A small protein offers a binder limited surface to hold. Each nonpolar group buried there needs a partner of matching shape, and each polar group needs compensation for the water it gives up. Here a nanobody faces that problem on a bacterial multi-ubiquitin domain-containing protein, possibly represented by just one domain.

Target sequence: MVVNGREKTVPKGEYSFDQIVALAFDPVPTGNNIVFTITYRGGHGHKPEGILVEGESVKVKDGMIFNVKATDKS

Starting nanobody: EVQLVESGGGLVQPGGSLRLSCAASGRYESIVAMGWFRQAPGKGRELVASIILVTGSTYYPDSVEGRFTISRDNAKRMVYLQMNSLRAEDTAVYYCAASNSLRFRPDNTYWGQGTQVTVSS

Predicted starting complex, target first:
């Protein structure tokens, strides 16, 4: 899978919002006002593109592309 | 539901080394971060090492940086803490912790029973 333009080799399976954030950033931005937004494309057939929100998970397969944005909302 | 069992604690001399192990069972796939906390007599629990399981990214506070190393073996569902250059102030009960989020919060953290580490001169 690709996360923020970088190839990531991970086992196939279901990944939570927080796990995708951890793949996108090293270190992960911390702070009470940090908000993450996740979009993806190349997903499974009935939902090939979308937004991943907190508390959700997505099935990851080969060729999926994730974009993760960190926003500081003071 | 994740169950954590620590092992490897004991008595060591100052300057010595000790390796702690944490075996995880249950819903390991949902765990985002694992770490080690310690609690010295008369003090609260403090984080001494953490690791993000999916990436292997680690964090250490200044008090242990350069001396302690956290690692994981996801295939074995194990997390380890290598403690080097031990000092008397490292004496504490060490707890393995697991969280299903990026932070260890009281409402989302699973704890082991703890293992005693004693550094005695």

All structures and outcomes are computational predictions of the interface, and none is measured. Numbering is sequential along each chain, with no antibody scheme applied. Every replacement lies in the nanobody's binding loops, CDR1 to CDR3, and each design is compared with the parent sequence, the best so far. The starting nanobody has no reliably predicted position on the target.

## Design 1: D107E

With D107E in CDR3, the binder is predicted to hold the target about as tightly as before. Glutamate keeps the negative charge and extends it by a methylene group. Neither version settles on the target, so no contacts can be compared, and the parent sequence stays.

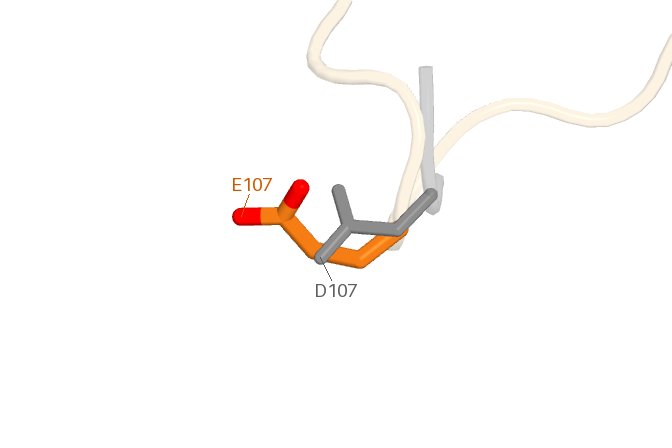
D107E, with no target residue near enough to draw; close-ups show the old side chain gray, the new one orange and target residues blue. Here and below, any dashes link polar atoms that lie close in one sampled model; the text follows the consensus of the predictions, so the two can differ.

## Design 2: E29Y

Variant E29Y is predicted to lower affinity. An aromatic ring replaces a carboxylate in CDR1, but the binder's placement remains uncertain, leaving no contacts to explain the decline. Glu29 is retained.

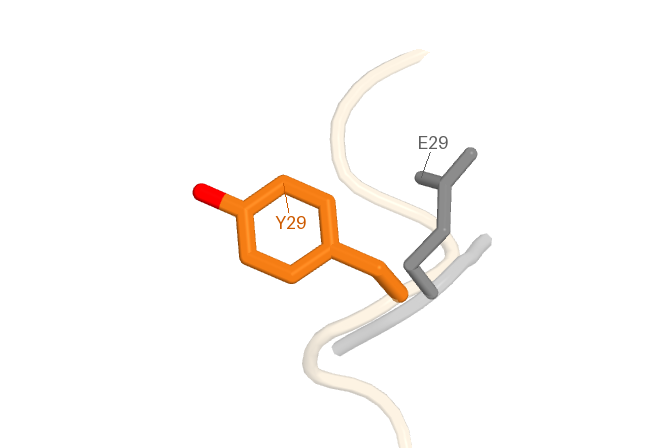
E29Y, with no target residue within drawing range.

## Design 3: E29R, V54L, L102I

Bearing E29R, V54L and L102I, the binder has roughly unchanged predicted strength. A defined interface nevertheless emerges. In CDR1, Arg29 hydrogen-bonds to the backbone of target Glu14 and, through its own backbone, to target Gln19. Leu54 in CDR2 rests against target Leu23, while Ile102 in CDR3 meets target Val28 and Phe36. These plausible pairings bring no net gain, and the parent sequence stands.

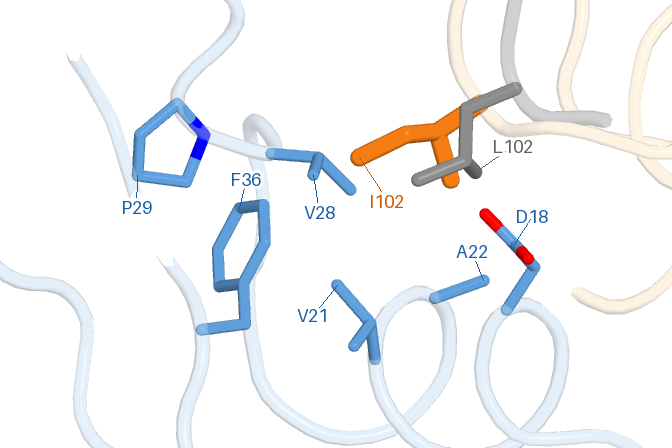
L102I beside target Asp18, Val21, Ala22, Val28, Pro29 and Phe36.

## Design 4: E29R, I52Y, V54L

On this prediction, E29R, I52Y and V54L together make binding stronger. Where the parent sequence has no settled contacts, Arg29 bonds to the backbone of target Glu14, lies against Tyr15, and bonds to Gln19 through both side chain and backbone. Arginine suits such a site, with a long stem for packing and a tip rich in hydrogen-bond donors. In CDR2, Tyr52 meets target Val28, and Leu54 nestles against target Tyr15, Gln19 and Leu23.

This design differs from the previous one at both 52 and 102, so tyrosine cannot take sole credit. All three replacements enter the parent sequence.

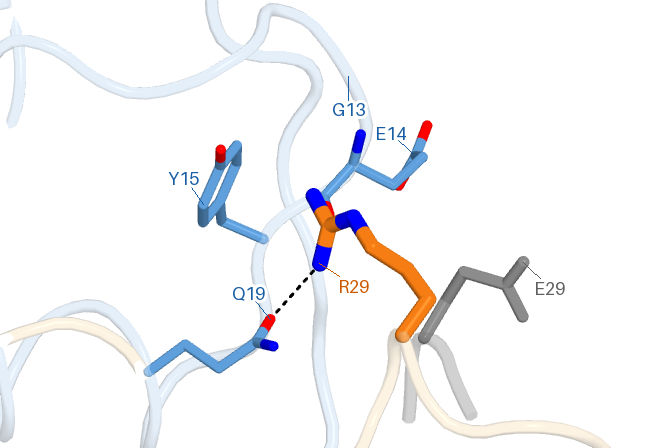
E29R beside target Gly13, Glu14, Tyr15 and Gln19.

## Design 5: V32F, Y52H

The V32F and Y52H variant is dropped, with much weaker predicted binding. In the parent sequence, Val32 of CDR1 sits against target Asp18 and Tyr52 against target Val28; the variant has no dependable placement. Phenylalanine may crowd the first site, or the smaller, more polar histidine may serve the second poorly.

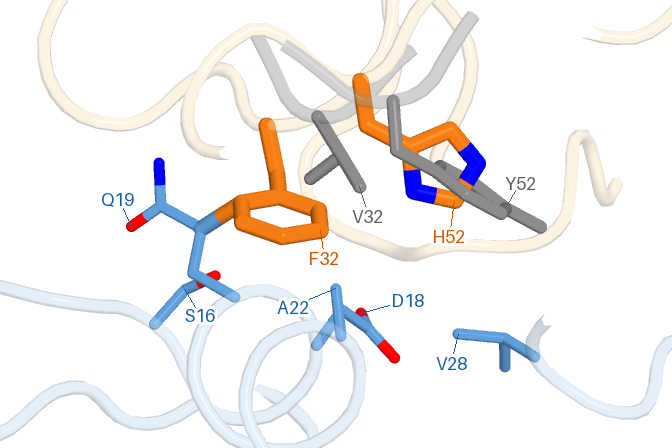
V32F and Y52H among target Ser16, Asp18, Gln19, Ala22 and Val28.

## Design 6: I31V, R103H

With I31V and R103H, the binder is expected to bind less tightly. Ile31 of CDR1 only grazes target Gln19, whereas Arg103 of CDR3 hydrogen-bonds to the backbone of target Gly31. The variant's position is unresolved. Histidine may lack the reach for that target loop, though the shortened residue 31 could also contribute. Neither replacement is kept.

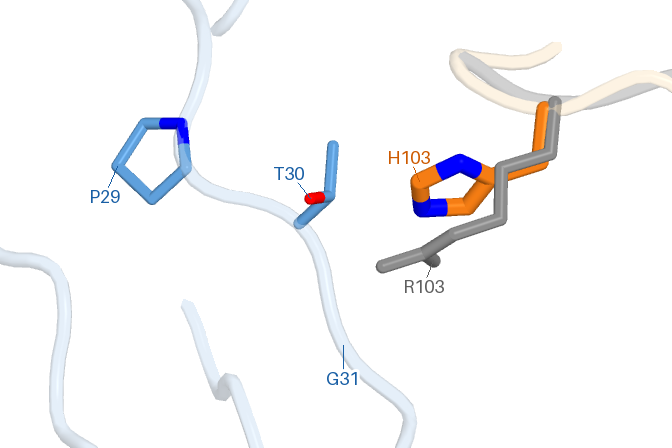
R103H near target Pro29, Thr30 and Gly31.

## Design 7: L102N

Variant L102N is computed to reduce affinity and is set aside. Leu102 fits among target Asp18, Val21, Ala22, Val28 and Phe36, and its backbone bonds to Asp18. With asparagine, the complex is no longer well defined. The side chains are similar in size, which points to polarity: an amide probably gives up water here without finding partners in the largely hydrophobic patch.

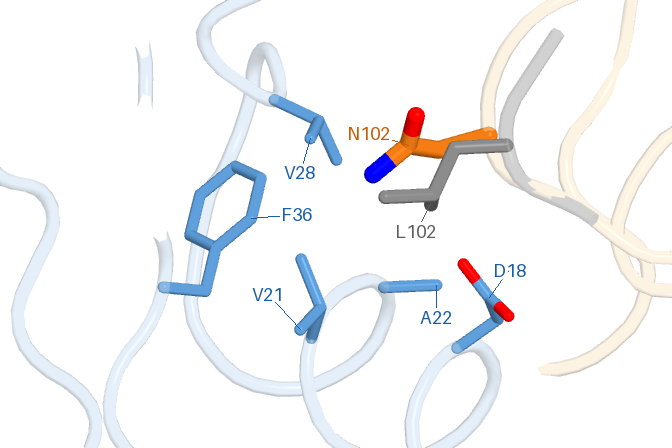
L102N among target Asp18, Val21, Ala22, Val28 and Phe36.

## Design 8: V32R, S101Y

Bearing V32R and S101Y, the binder is predicted to bind far less strongly and is discarded. Val32 leans on target Asp18, which Ser101 of CDR3 just brushes. Arginine might seem a natural partner for that carboxylate, yet no reliable arrangement forms. Both new side chains are much larger, so crowding by either is plausible.

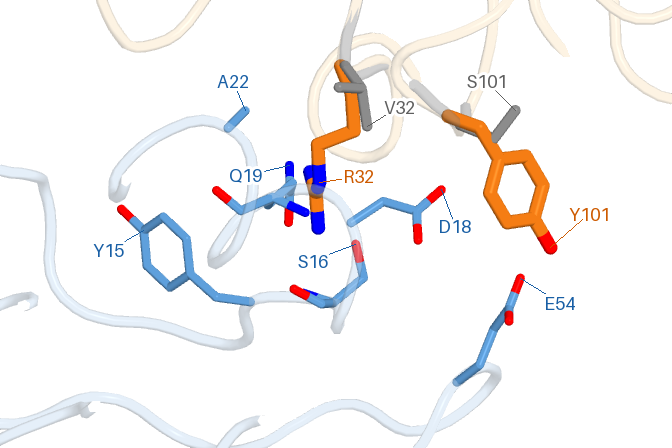
V32R and S101Y, laid onto the parent's pose, near target Tyr15, Ser16, Asp18, Gln19, Ala22 and Glu54.

## Design 9: Y52W, T55S, S57I

On this prediction, Y52W, T55S and S57I make binding much weaker. These CDR2 positions all touch the target in the parent sequence: Tyr52 at Val28, Thr55 at Leu23, and Ser57 through a hydrogen bond to Asp26. Tryptophan adds bulk, serine removes a methyl group, and isoleucine lacks the bonding hydroxyl. Any could account for the uncertain placement, and none is adopted.

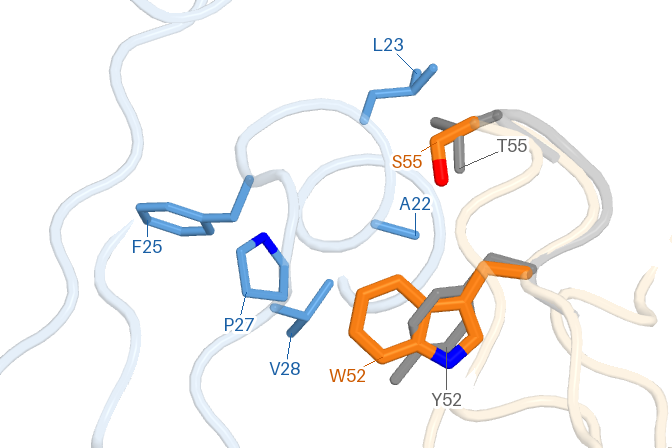
Y52W and T55S, overlaid on the parent's pose, near target Ala22, Leu23, Phe25, Pro27 and Val28.

## Design 10: R29D, L53M, L54I

The R29D, L53M and L54I variant has far weaker modelled binding and is dropped. Its contacts cannot be assigned. Aspartate removes the reach and donors that Arg29 offers target Glu14, Tyr15 and Gln19, and puts a negative charge near a glutamate. Isoleucine branches earlier than Leu54 and may fit target Tyr15 and Leu23 differently. Leu53 has no persistent contact to lose, although it could shape CDR2.

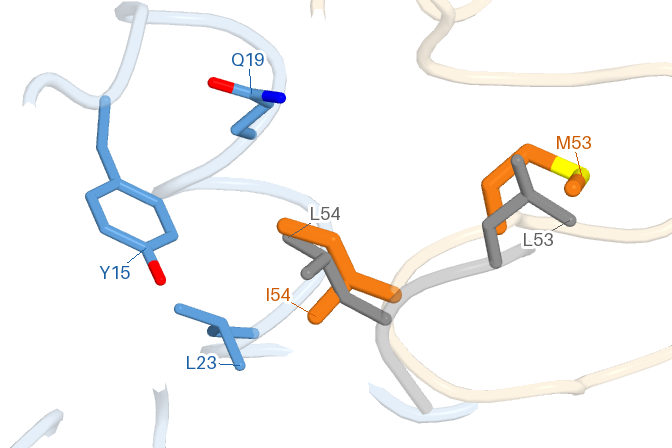
L54I and L53M near target Tyr15, Gln19 and Leu23.

## Design 11: V32T, L54D, N100H

With V32T, L54D and N100H, the binder is predicted to bind much less tightly, and the parent sequence remains. The variant finds no settled position. A likely cost is the carboxylate placed where Leu54 covers target Tyr15, Gln19 and Leu23. However, Val32 contacts target Asp18 and Asn100 of CDR3 skims it, so their replacements may share responsibility.

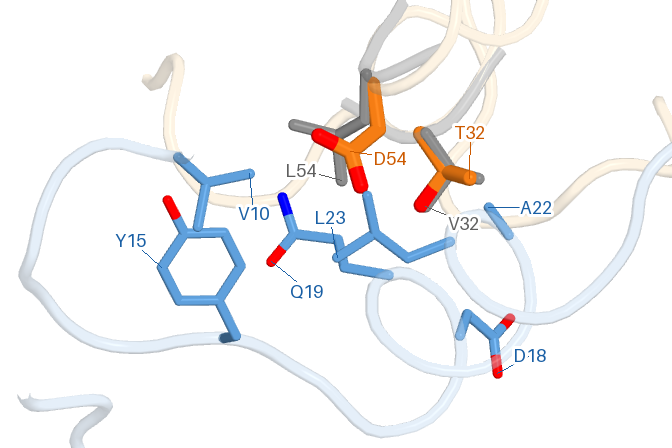
L54D and V32T, superposed on the parent's pose, near target Val10, Tyr15, Asp18, Gln19, Ala22 and Leu23.

## Design 12: R103T

Variant R103T is predicted to lower affinity sharply and is rejected. Arg103 reaches the backbone of target Gly31, but with threonine the whole placement becomes doubtful. This isolated replacement agrees with design 6 in suggesting that the target loop is best reached by a long, flexible hydrogen-bond donor.

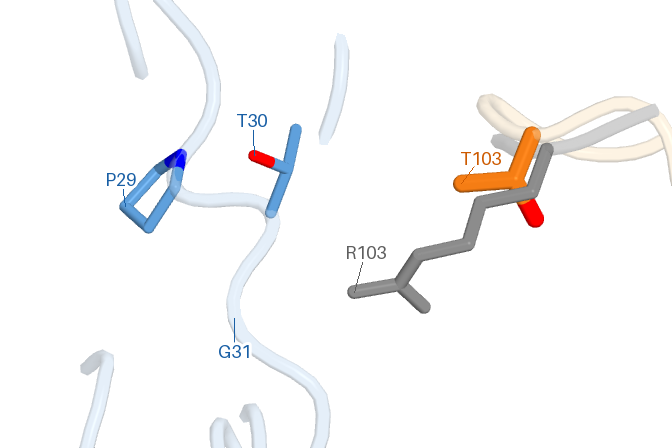
R103T, laid onto the parent's pose, beside target Pro29, Thr30 and Gly31.

## Design 13: R29K, T55I

Bearing R29K and T55I, the binder is expected to bind far less strongly, with no trustworthy arrangement on the target. Lysine preserves charge but lacks the flat guanidinium group, so it may not reproduce the contacts of Arg29 with target Glu14, Tyr15 and Gln19. Isoleucine enlarges the residue facing target Leu23 and removes its hydroxyl. The effects cannot be separated, and both replacements are left behind.

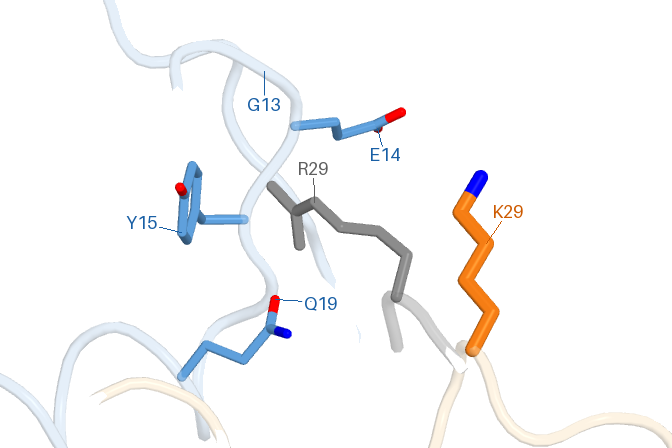
R29K beside target Gly13, Glu14, Tyr15 and Gln19.

## Design 14: Y52K, T55Y, N100D

On this prediction, Y52K, T55Y and N100D greatly weaken binding, so the parent sequence is unchanged. Lysine brings charge to the contact with target Val28, tyrosine adds bulk beside target Leu23, and aspartate sets a like charge near target Asp18. Each is a possible cause, and the variant's position is too uncertain to distinguish them.

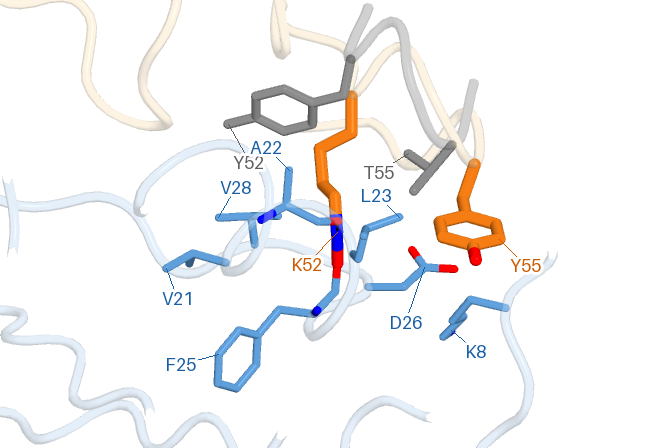
T55Y and Y52K near target Lys8, Val21, Ala22, Leu23, Phe25, Asp26 and Val28.

## Design 15: S101G

The S101G variant is kept, with stronger predicted binding. Glycine, like serine, makes only glancing contact with target Asp18, but its neighbors change. Binder Arg103 trades its bond to the backbone of target Gly31 for one to Asn32, and Leu102 loses its backbone bond to target Asp18. These exchanges do not clearly explain the gain. Glycine permits backbone angles unfavorable for other residues and may let CDR3 sit more comfortably.

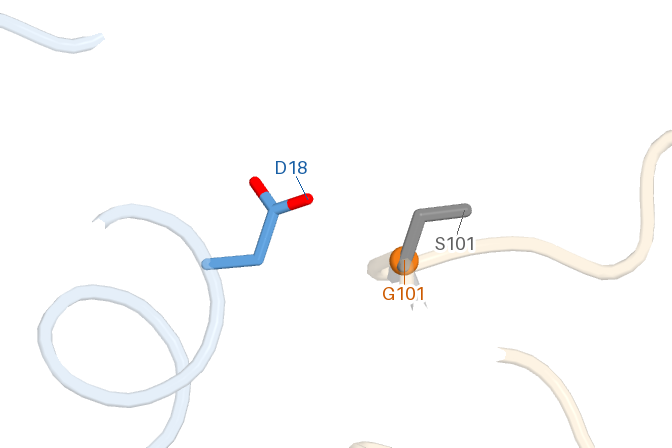
S101G beside target Asp18.

## Design 16: A33R

With A33R in CDR1, the binder is predicted to bind more tightly. Neither alanine nor arginine maintains a target contact, but binder Val32 now meets target Gln19, and Arg103 rests against target Thr30. The benefit seems indirect, perhaps through loop positioning or attraction to an acidic surface. Arg33 joins the parent sequence.

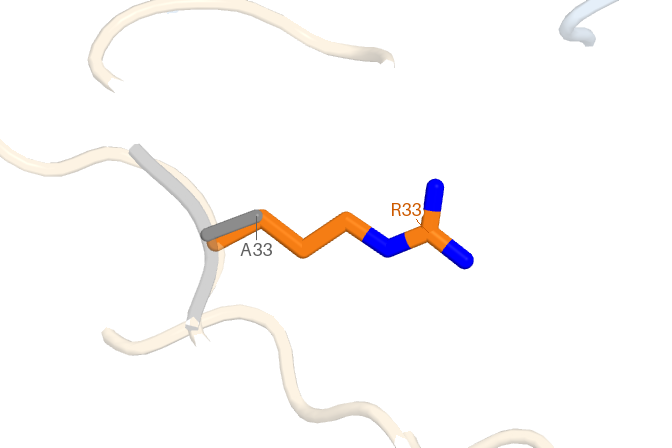
A33R, with no target residue close enough to show.

## Design 17: N100F, L102I

The variant with N100F and L102I is computed to enhance affinity, and both replacements are carried forward. Phe100 touches target Asp18 as lightly as asparagine does. Ile102 keeps leucine's contacts with target Asp18, Val21, Val28 and Phe36 and restores the backbone bond to Asp18. It relinquishes target Ala22, which binder Tyr52 takes up, while Arg103 loses its bond to target Asn32.

The hydrophobic patch may now be better shared between CDR2 and CDR3. Neither replacement is tested alone, however, and L102I also appears in design 3, which shows no gain.

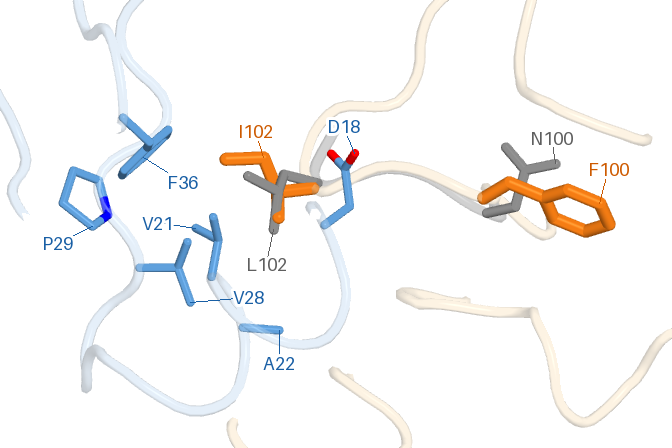
L102I and N100F near target Asp18, Val21, Ala22, Val28, Pro29 and Phe36.

## Design 18: L54A

Bearing L54A, the binder has far lower predicted strength, so Leu54 stays. Leucine spans target Tyr15, Gln19 and Leu23, whereas alanine scarcely reaches Leu23. The loss spreads: binder Arg29 gives up a hydrogen bond to target Gln19, Tyr52 leaves target Ala22, and Thr55 leaves target Leu23. Leucine therefore seems both to fill its site and to keep neighboring contacts in register.

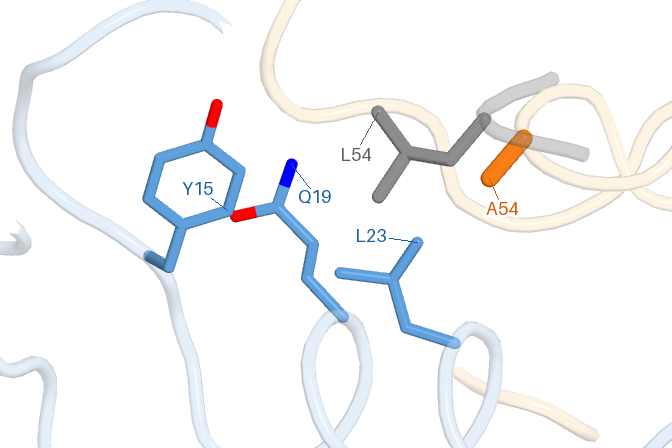
L54A beside target Tyr15, Gln19 and Leu23.

## Design 19: T55I, F100I, G101S

On this prediction, T55I, F100I and G101S make binding much weaker, and none is retained. Thr55 sits firmly against target Leu23, but Ile55 only skims Lys8, Ala22 and Leu23, and binder Ser57 loses its bond to target Asp26. Ile100 remains marginal at target Asp18. Ser101 gains a hydrogen bond to Asp18, yet this does not rescue the design, plausibly because CDR2 fits less well or CDR3 loses the freedom of glycine.

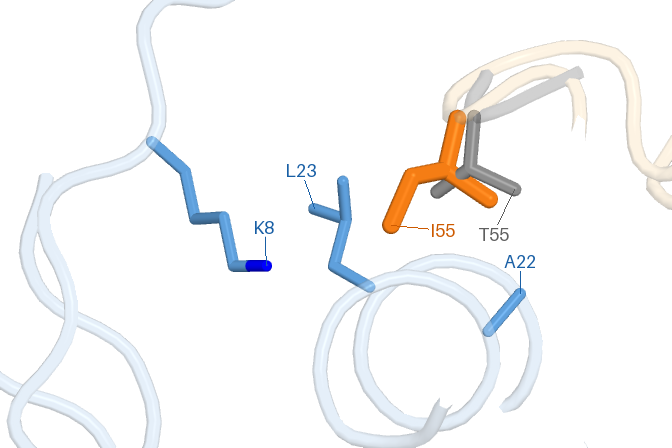
T55I near target Lys8, Ala22 and Leu23.

## What the target asks of a binder

Design 17 is the best overall, carrying E29R, A33R, I52Y, V54L, N100F, S101G and L102I. Its predicted binding is far better than that of the starting nanobody, although its modelled interface is only moderately certain.

Final sequence: EVQLVESGGGLVQPGGSLRLSCAASGRYRSIVRMGWFRQAPGKGRELVASIYLLTGSTYYPDSVEGRFTISRDNAKRMVYLQMNSLRAEDTAVYYCAASFGIRFRPDNTYWGQGTQVTVSS

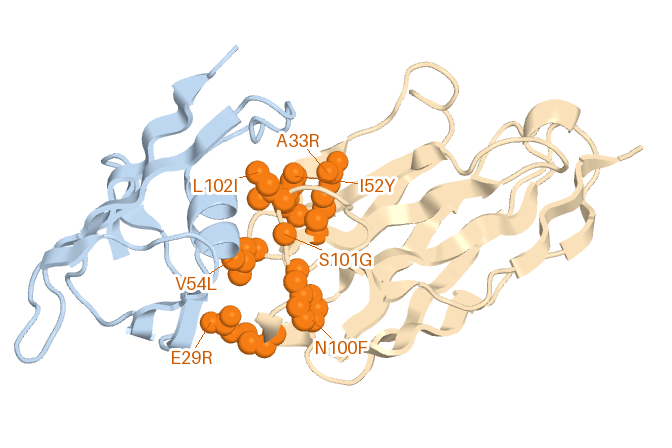
The final complex, with the target pale blue, the binder pale orange and side chains that differ from the start as orange spheres.

The predictions favor nonpolar coverage around the target's short helix. Binder position 54 wants leucine's reach across target Tyr15, Gln19 and Leu23. Position 102 wants a branched hydrocarbon against target Val21, Val28 and Phe36, with its backbone near Asp18. Tyr52 completes this surface at target Ala22 and Val28.

Polar contacts border that core. Binder Arg29 engages target Tyr15, Gln19 and the Glu14 backbone, Arg103 reaches the backbone of target Thr30 and Gly31, and Ser57 bonds to target Asp26. Compact Val32 and Thr55 sit against target Asp18 and Leu23, respectively. Gly101 and Arg33 are favored despite little or no direct contact.

The clearest changes to avoid are truncating Leu54, making position 102 polar and shortening Arg103. Designs that enlarge 32 or 55, or give up Arg29 or Tyr52, also fare poorly in the predictions, but those warnings are less certain because the replacements come in combination.